Client: The target is thiamine biosynthesis protein ThiS from Desulfosarcina alkanivorans: MPGGVRGGGREAPLYSIGQLPLGAKIQGNGSVEETMDIQLNGRRTSVATGTTIGDLIRAKDLDPTTVVVERNLAIVASADWDRITLQGNDTLEILRFVGGG

The starting minibinder is: QIVFFDLPKGVKGRATVLSKNLLLFRLDFAEGAYEENPALNYLLFAMQRKSPDRYVVYPQDEKRELFEKNADLAQKAMDAGKAIFAALQ

Folding the sequences together gives this model.
């Protein structure tokens, strides 16, 4: 093939330590804000320290009325999402369903 | 309200009642089934009652393939779900 294998070049094994977590910002001097790891839908995911459940739902552009959230095996109602700050090693499950009935 | 139940192959089931018409299931596979990828050691899906005899199931998008691979276990969990819905009437 005429060297068009650009897709394979994104293997990013060199990025295992330099990848920015979800919600991270680079400050004007190039520094990265503090982050922590959670388990999101079974996958280790880095989030900025101080991230709430509500922040994640908004970042994923999810309709709150069609989403179930479980944190550490306990259901979290949508009214509480903005007041619950994620902690390191939290297990978070997000599941969509179709409301109405 | 949480209902626990056993399934074949050592799988542990849990149903959480979210409403009269909505259940959240968690199926935990036997230890070591997917040791190299812990995300594969459980399934989470919702079961919604649309009408007295009609149900719809919603797996997590990220684990749709795993859900399909274990459709037999999911069906047994749904049978338990129908009994739970009947008790909630």

Consultant: All structures and outcomes here are computed predictions, with no experimental test behind them.

Client: What comes of swapping the binder's L to I at position 22 and Y to W at position 58?

Consultant: The pair is predicted to be deleterious. Before and after, both strand residues rest against target F97, and position 58 also meets target V98, so the contacts don't explain the decline. The starting design remains the current lead.

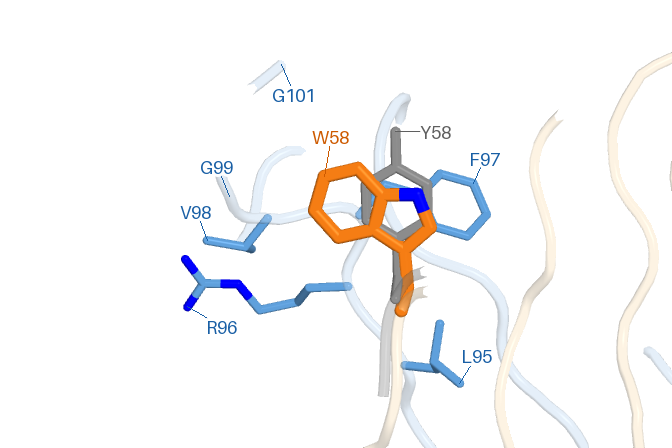
Y to W at position 58 near target F97 and V98, with the old side chain gray, the new one orange and target residues blue. Throughout, dashed lines are the polar contacts of just the one model drawn; the discussion ignores those that don't recur across predictions.

Client: How about K to P at position 20 with Q to N at position 60?

Consultant: This variant is predicted to be strongly deleterious, and has no reliable placement on the target. Both swaps are in binder loops. K20 has no stable contact, whereas Q60 hydrogen-bonds to target N41 and E93. Proline may strain its loop, or the shorter asparagine may fall short of those partners.

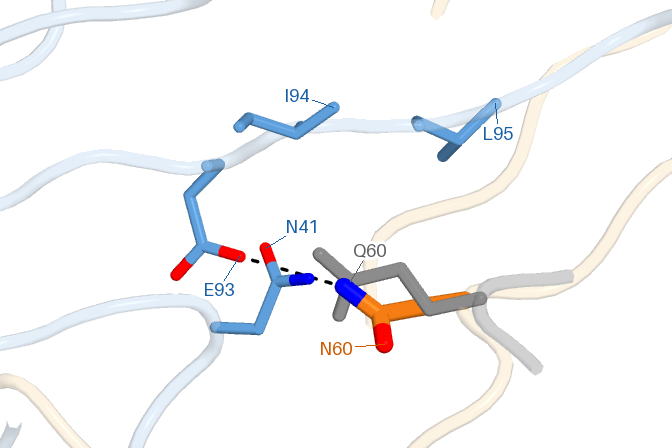
Q to N at position 60, with target N41, E93, I94 and L95.

Client: And L to Y at position 18 with D to V at position 61?

Consultant: The prediction is strongly deleterious, with the binding arrangement uncertain. The binder's strand residue L18 lies against target V68 and I75, and its loop residue D61 forms a salt bridge with target R96. Tyrosine might crowd the hydrophobic patch, while valine removes the charge.

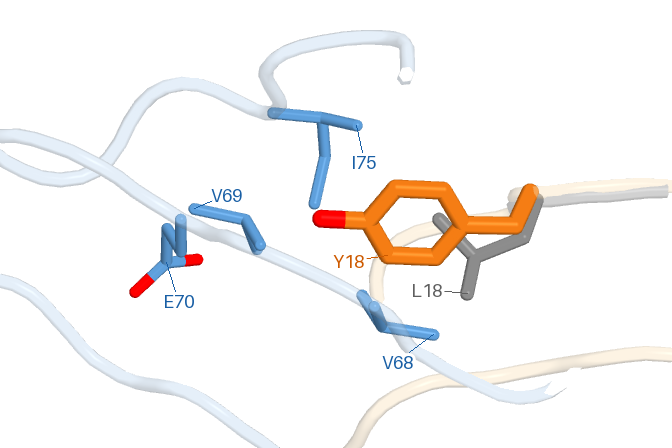
L to Y at position 18, overlaid on the earlier pose near target V68 and I75.

Client: What about L to R at position 22 with Q to N at position 60?

Consultant: Together they are predicted to be highly deleterious, and no dependable complex emerges. One puts a charge where leucine meets target F97, and the other shortens a hydrogen-bonding side chain. Either could be responsible.

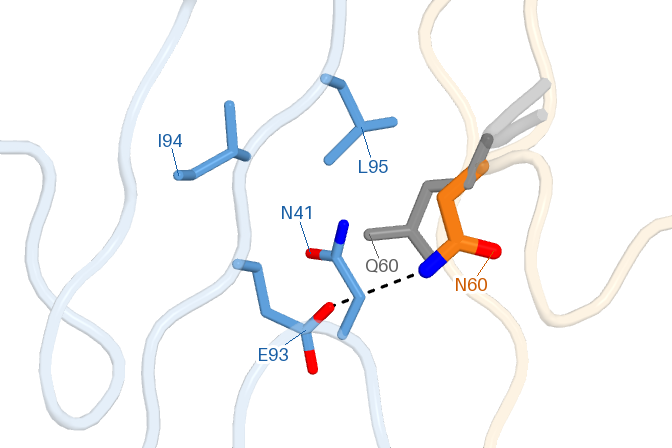
Q to N at position 60, beside target N41 and E93.

Client: What does A to W at position 39 do?

Consultant: It is predicted to be strongly deleterious. The binder's loop alanine sits against target G42, and with tryptophan the binder cannot be placed with confidence. There is probably too little room for the large ring.

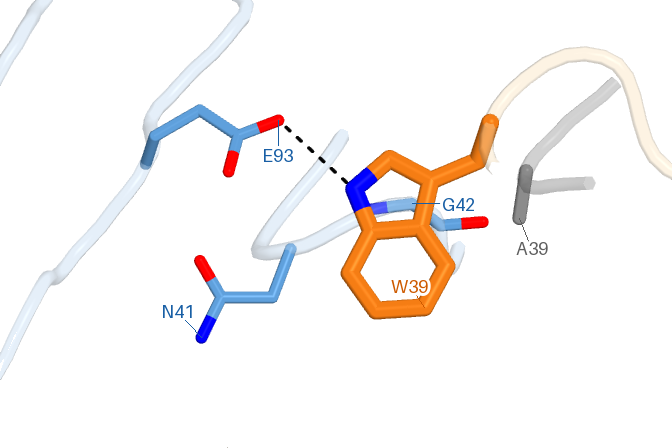
A to W at position 39, near target N41, G42 and E93.

Client: And N to D at position 37?

Consultant: That swap is predicted to be beneficial. The binder's loop asparagine has no lasting target contact, but aspartate forms a salt bridge with target R43, apparently adding a complementary charge without extra bulk. This variant becomes the current lead, so D37 carries forward.

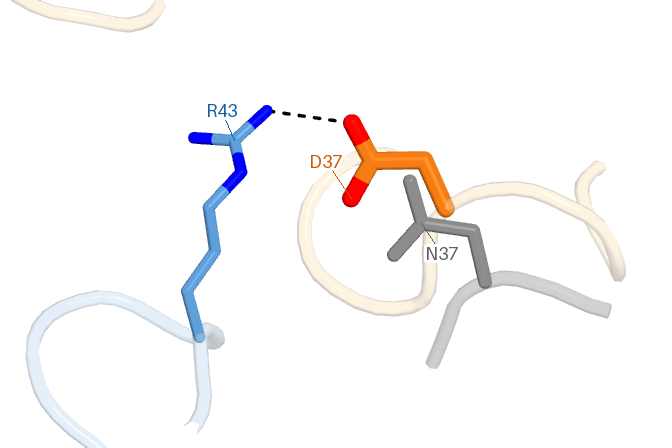
N to D at position 37, with target R43.

Client: What happens with D to Y at position 37 and K to L at position 50?

Consultant: A strongly deleterious effect is predicted, with no trustworthy pose. Tyrosine removes the charge that pairs with target R43. The binder's strand residue K50 only grazes the target's tail, V98 to G101, though its swap may contribute too.

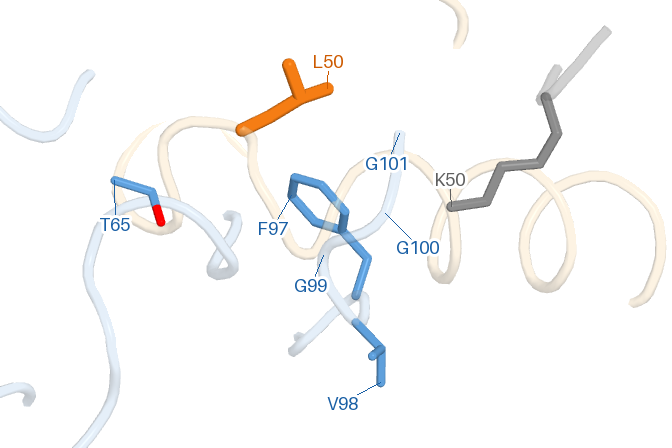
K to L at position 50, overlaid on the earlier pose near target F97 through G101.

Client: How do Y to F at position 42 and F to D at position 45 fare?

Consultant: They are predicted to be highly deleterious, leaving the complex unresolved. Phenylalanine lacks the hydroxyl of binder Y42, which hydrogen-bonds to target E93 and the backbone of target G42. Binder F45, on the same strand, only brushes target L95, but aspartate there might destabilize the fold.

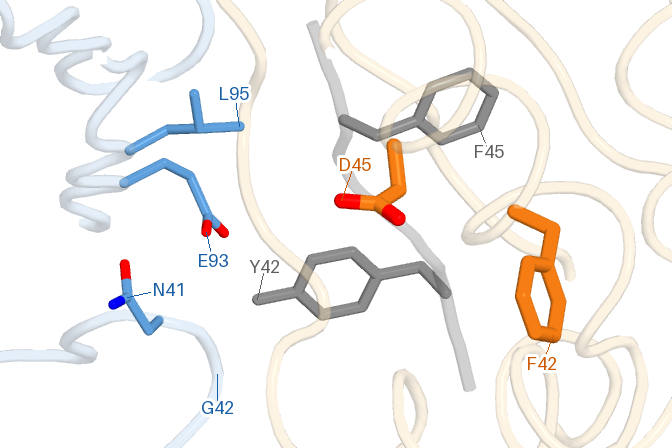
Y to F at position 42 and F to D at position 45, overlaid on the earlier pose near target G42, E93 and L95.

Client: What about L to G at position 24?

Consultant: This is predicted to be strongly deleterious, with no convincing placement. Binder L24 only skims target V68, E70, I75 and L95, so direct contacts explain little. Glycine may loosen the strand or leave a cavity.

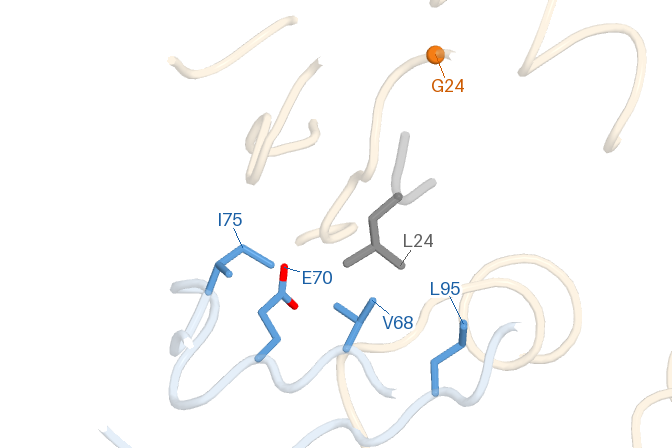
L to G at position 24, overlaid on the earlier pose near target V68, E70, I75 and L95.

Client: And P to M at position 38 with A to L at position 46?

Consultant: The combination is predicted to be highly deleterious, and its pose is uncertain. The binder's loop proline lightly touches target G42, as its strand alanine does target L95. Larger side chains may not fit, or the loop may need proline's rigidity.

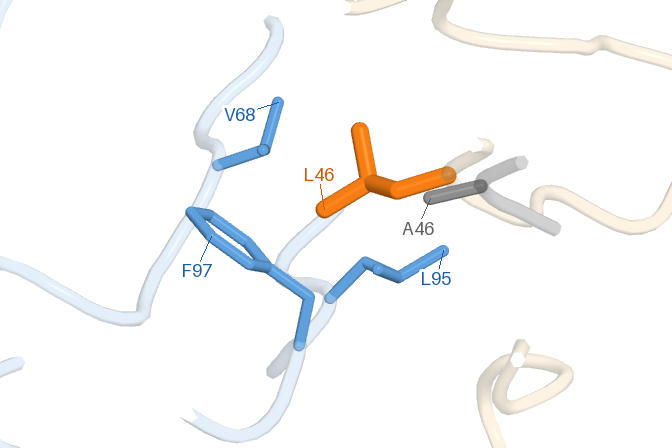
A to L at position 46, overlaid on the earlier pose near target V68, L95 and F97.

Client: What follows from L to Q at position 44 and D to E at position 61?

Consultant: The predicted effect is strongly deleterious, without a reliable complex. The binder's strand residue L44 nestles against target E93 and L95, where glutamine may be too polar. Glutamate keeps the charge that pairs with target R96, but its length could misplace it.

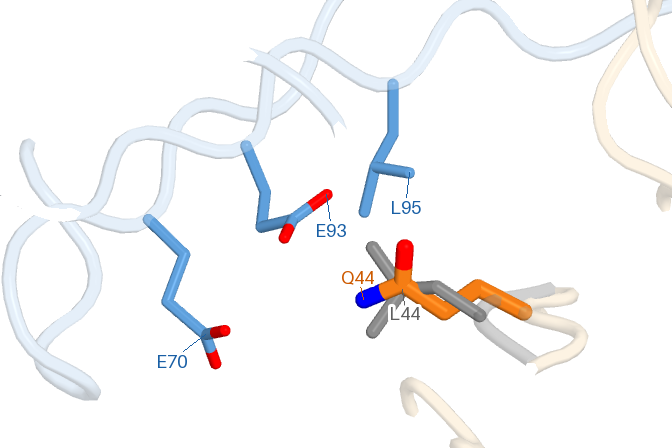
L to Q at position 44, with target E70, E93 and L95.

Client: How about K to L at position 50 with Q to N at position 60?

Consultant: These are predicted to be strongly deleterious, and no clear binding mode appears. Leucine removes a charge near the target's tail. Asparagine shortens binder Q60, which in the current lead also hydrogen-bonds to the backbone of target I94. This variant cannot separate the two effects.

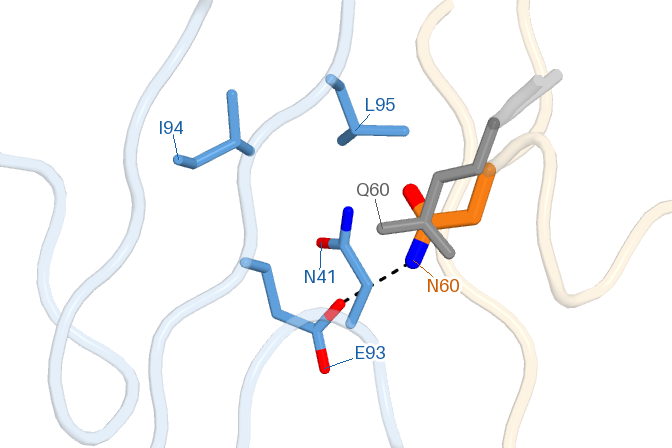
Q to N at position 60, near target N41, E93 and I94.

Client: And Y to N at position 42 with Q to L at position 60?

Consultant: That variant is predicted to be highly deleterious. Binder N42 makes no persistent contact, and L60 keeps only the packing against target L95. The hydrogen bonds from both positions vanish, as does the salt bridge to target R43. These losses likely outweigh gains such as binder L40 meeting target G42.

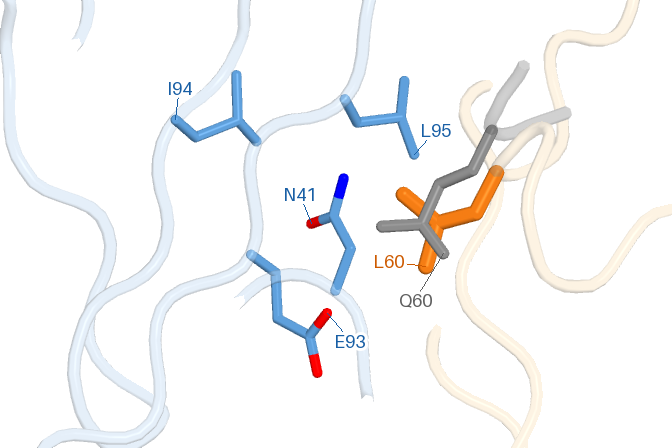
Q to L at position 60, with target N41, E93 and L95.

Client: What does L to Y at position 22 do?

Consultant: It is predicted to be strongly deleterious. Tyrosine still meets target F97, but binder Y58 loses a hydrogen bond to the backbone of target V98. The larger ring may displace the target's tail.

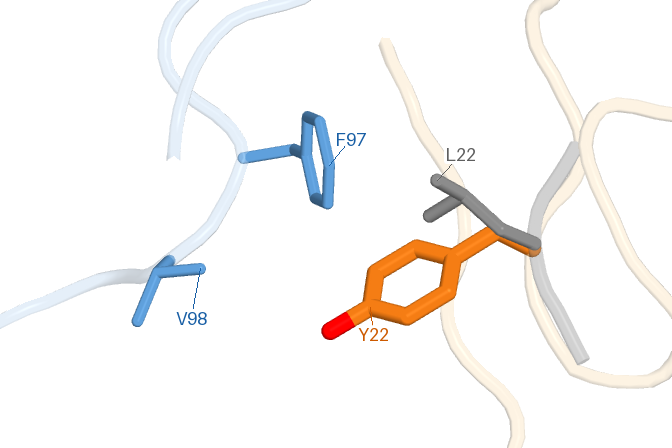
L to Y at position 22, beside target F97 and V98.

Client: What about Y to F at position 42 alone?

Consultant: The prediction is strongly deleterious. The ring stays against target E93 but loses both hydrogen bonds and its contact with target G42. Binder R26 switches from target E93 to E70, and the bridge to target R43 disappears. New packing against target I75 doesn't compensate, suggesting that the hydroxyl helps align the interface.

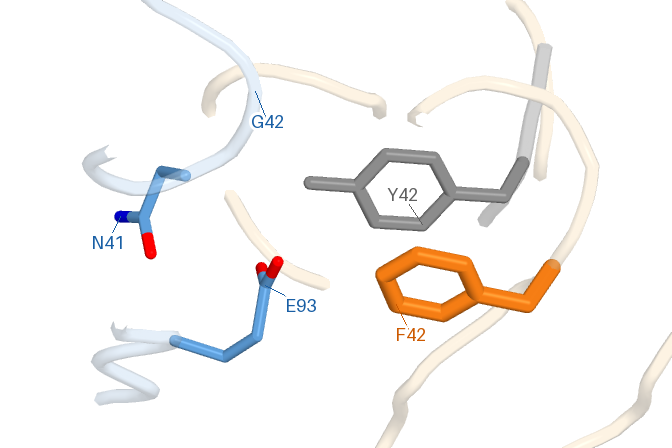
Y to F at position 42, with target N41, G42 and E93.

Client: And R to E at position 14?

Consultant: This swap is predicted to be deleterious. The binder's strand arginine forms a salt bridge with target E70, whereas glutamate finds no stable partner and may be repelled. Binder R26 trades target E93 for E70, and binder Y42 loses hold of target G42.

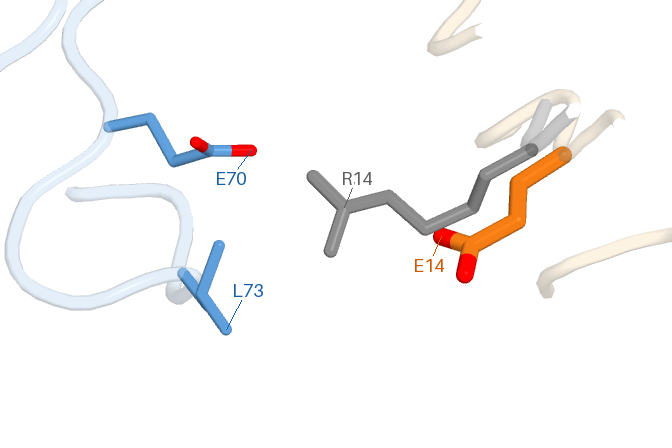
R to E at position 14, near target E70 and L73.

Client: How does Q to N at position 60 fare by itself?

Consultant: Alone, it is predicted to be strongly deleterious. Glutamine's hydrogen bonds to target N41, E93 and I94 give way to glancing contacts, and binder R26 and D37 lose their salt bridges. Reach seems to matter, since the same amide sits one carbon closer to the backbone. That could also account for the earlier pairs containing this swap.

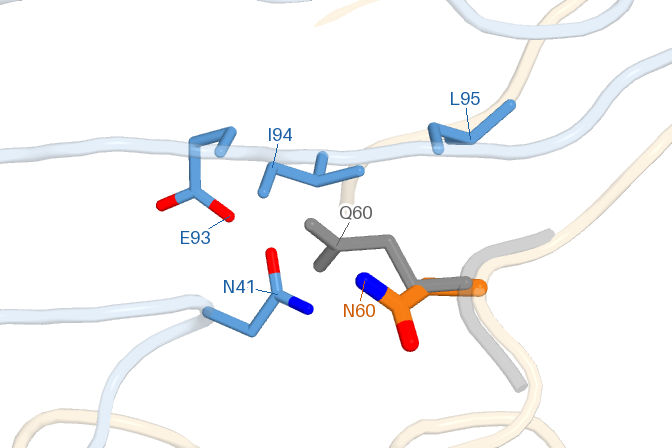
Q to N at position 60 near target N41, E93 and I94, with the old binder overlaid on the new pose.

Client: What about V to T at position 11 with D to T at position 28?

Consultant: The pair is predicted to be beneficial, and both swaps enter the current lead. Neither strand position holds a target contact before or after. Binder R26 gains a salt bridge to target E70 as binder R14 loses its own, and binder Y58 loses its bond to the backbone of target V98. Threonine suits strands and may act indirectly, but the contacts give no clear explanation, and neither swap can be credited alone.

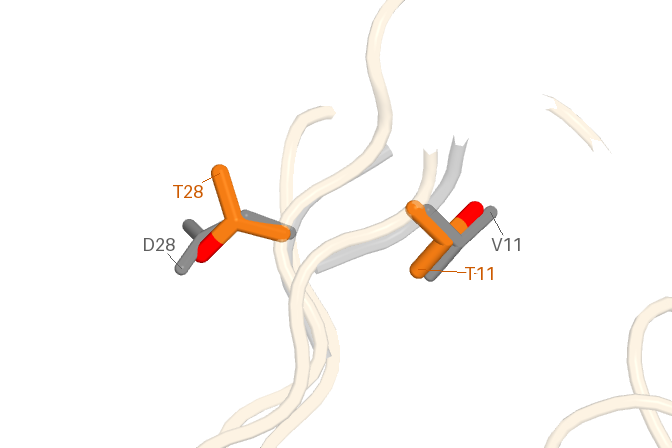
V to T at position 11 and D to T at position 28, with no target residue close enough to draw.

Client: Which design comes out best overall?

Consultant: The one carrying T11, T28 and D37, which together are predicted to be strongly beneficial relative to the start, with a confidently modelled interface: QIVFFDLPKGTKGRATVLSKNLLLFRLTFAEGAYEEDPALNYLLFAMQRKSPDRYVVYPQDEKRELFEKNADLAQKAMDAGKAIFAALQ

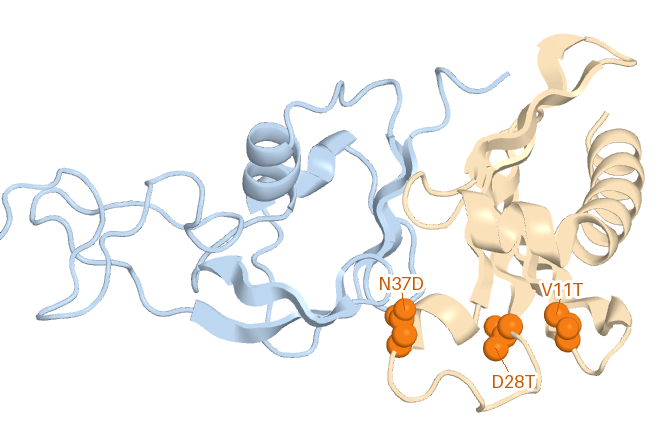
The whole final complex, with the target pale blue, the binder pale orange and side chains that differ from the start as orange spheres.

Client: So what does this target want from a binder?

Consultant: The predictions favor precise hydrogen bonding around target N41, G42 and E93, supplied by the hydroxyl of binder Y42 and the long amide side chain of binder Q60. They also favor complementary charges, most clearly aspartate at position 37 facing target R43. In the final model, binder D61 likewise pairs with target R96, and binder R26 with target E70 and E93.

Hydrophobic contact comes from binder L18 against target V68 and I75, binder L44 against target L95, and binder L22 and Y58 against target F97, though of these only position 22 is swapped alone. The predictions favor keeping binder position 39 small, and avoiding tyrosine at 22, glycine at 24, glutamate at 14, and any swap that removes the hydroxyl at 42 or shortens the side chain at 60.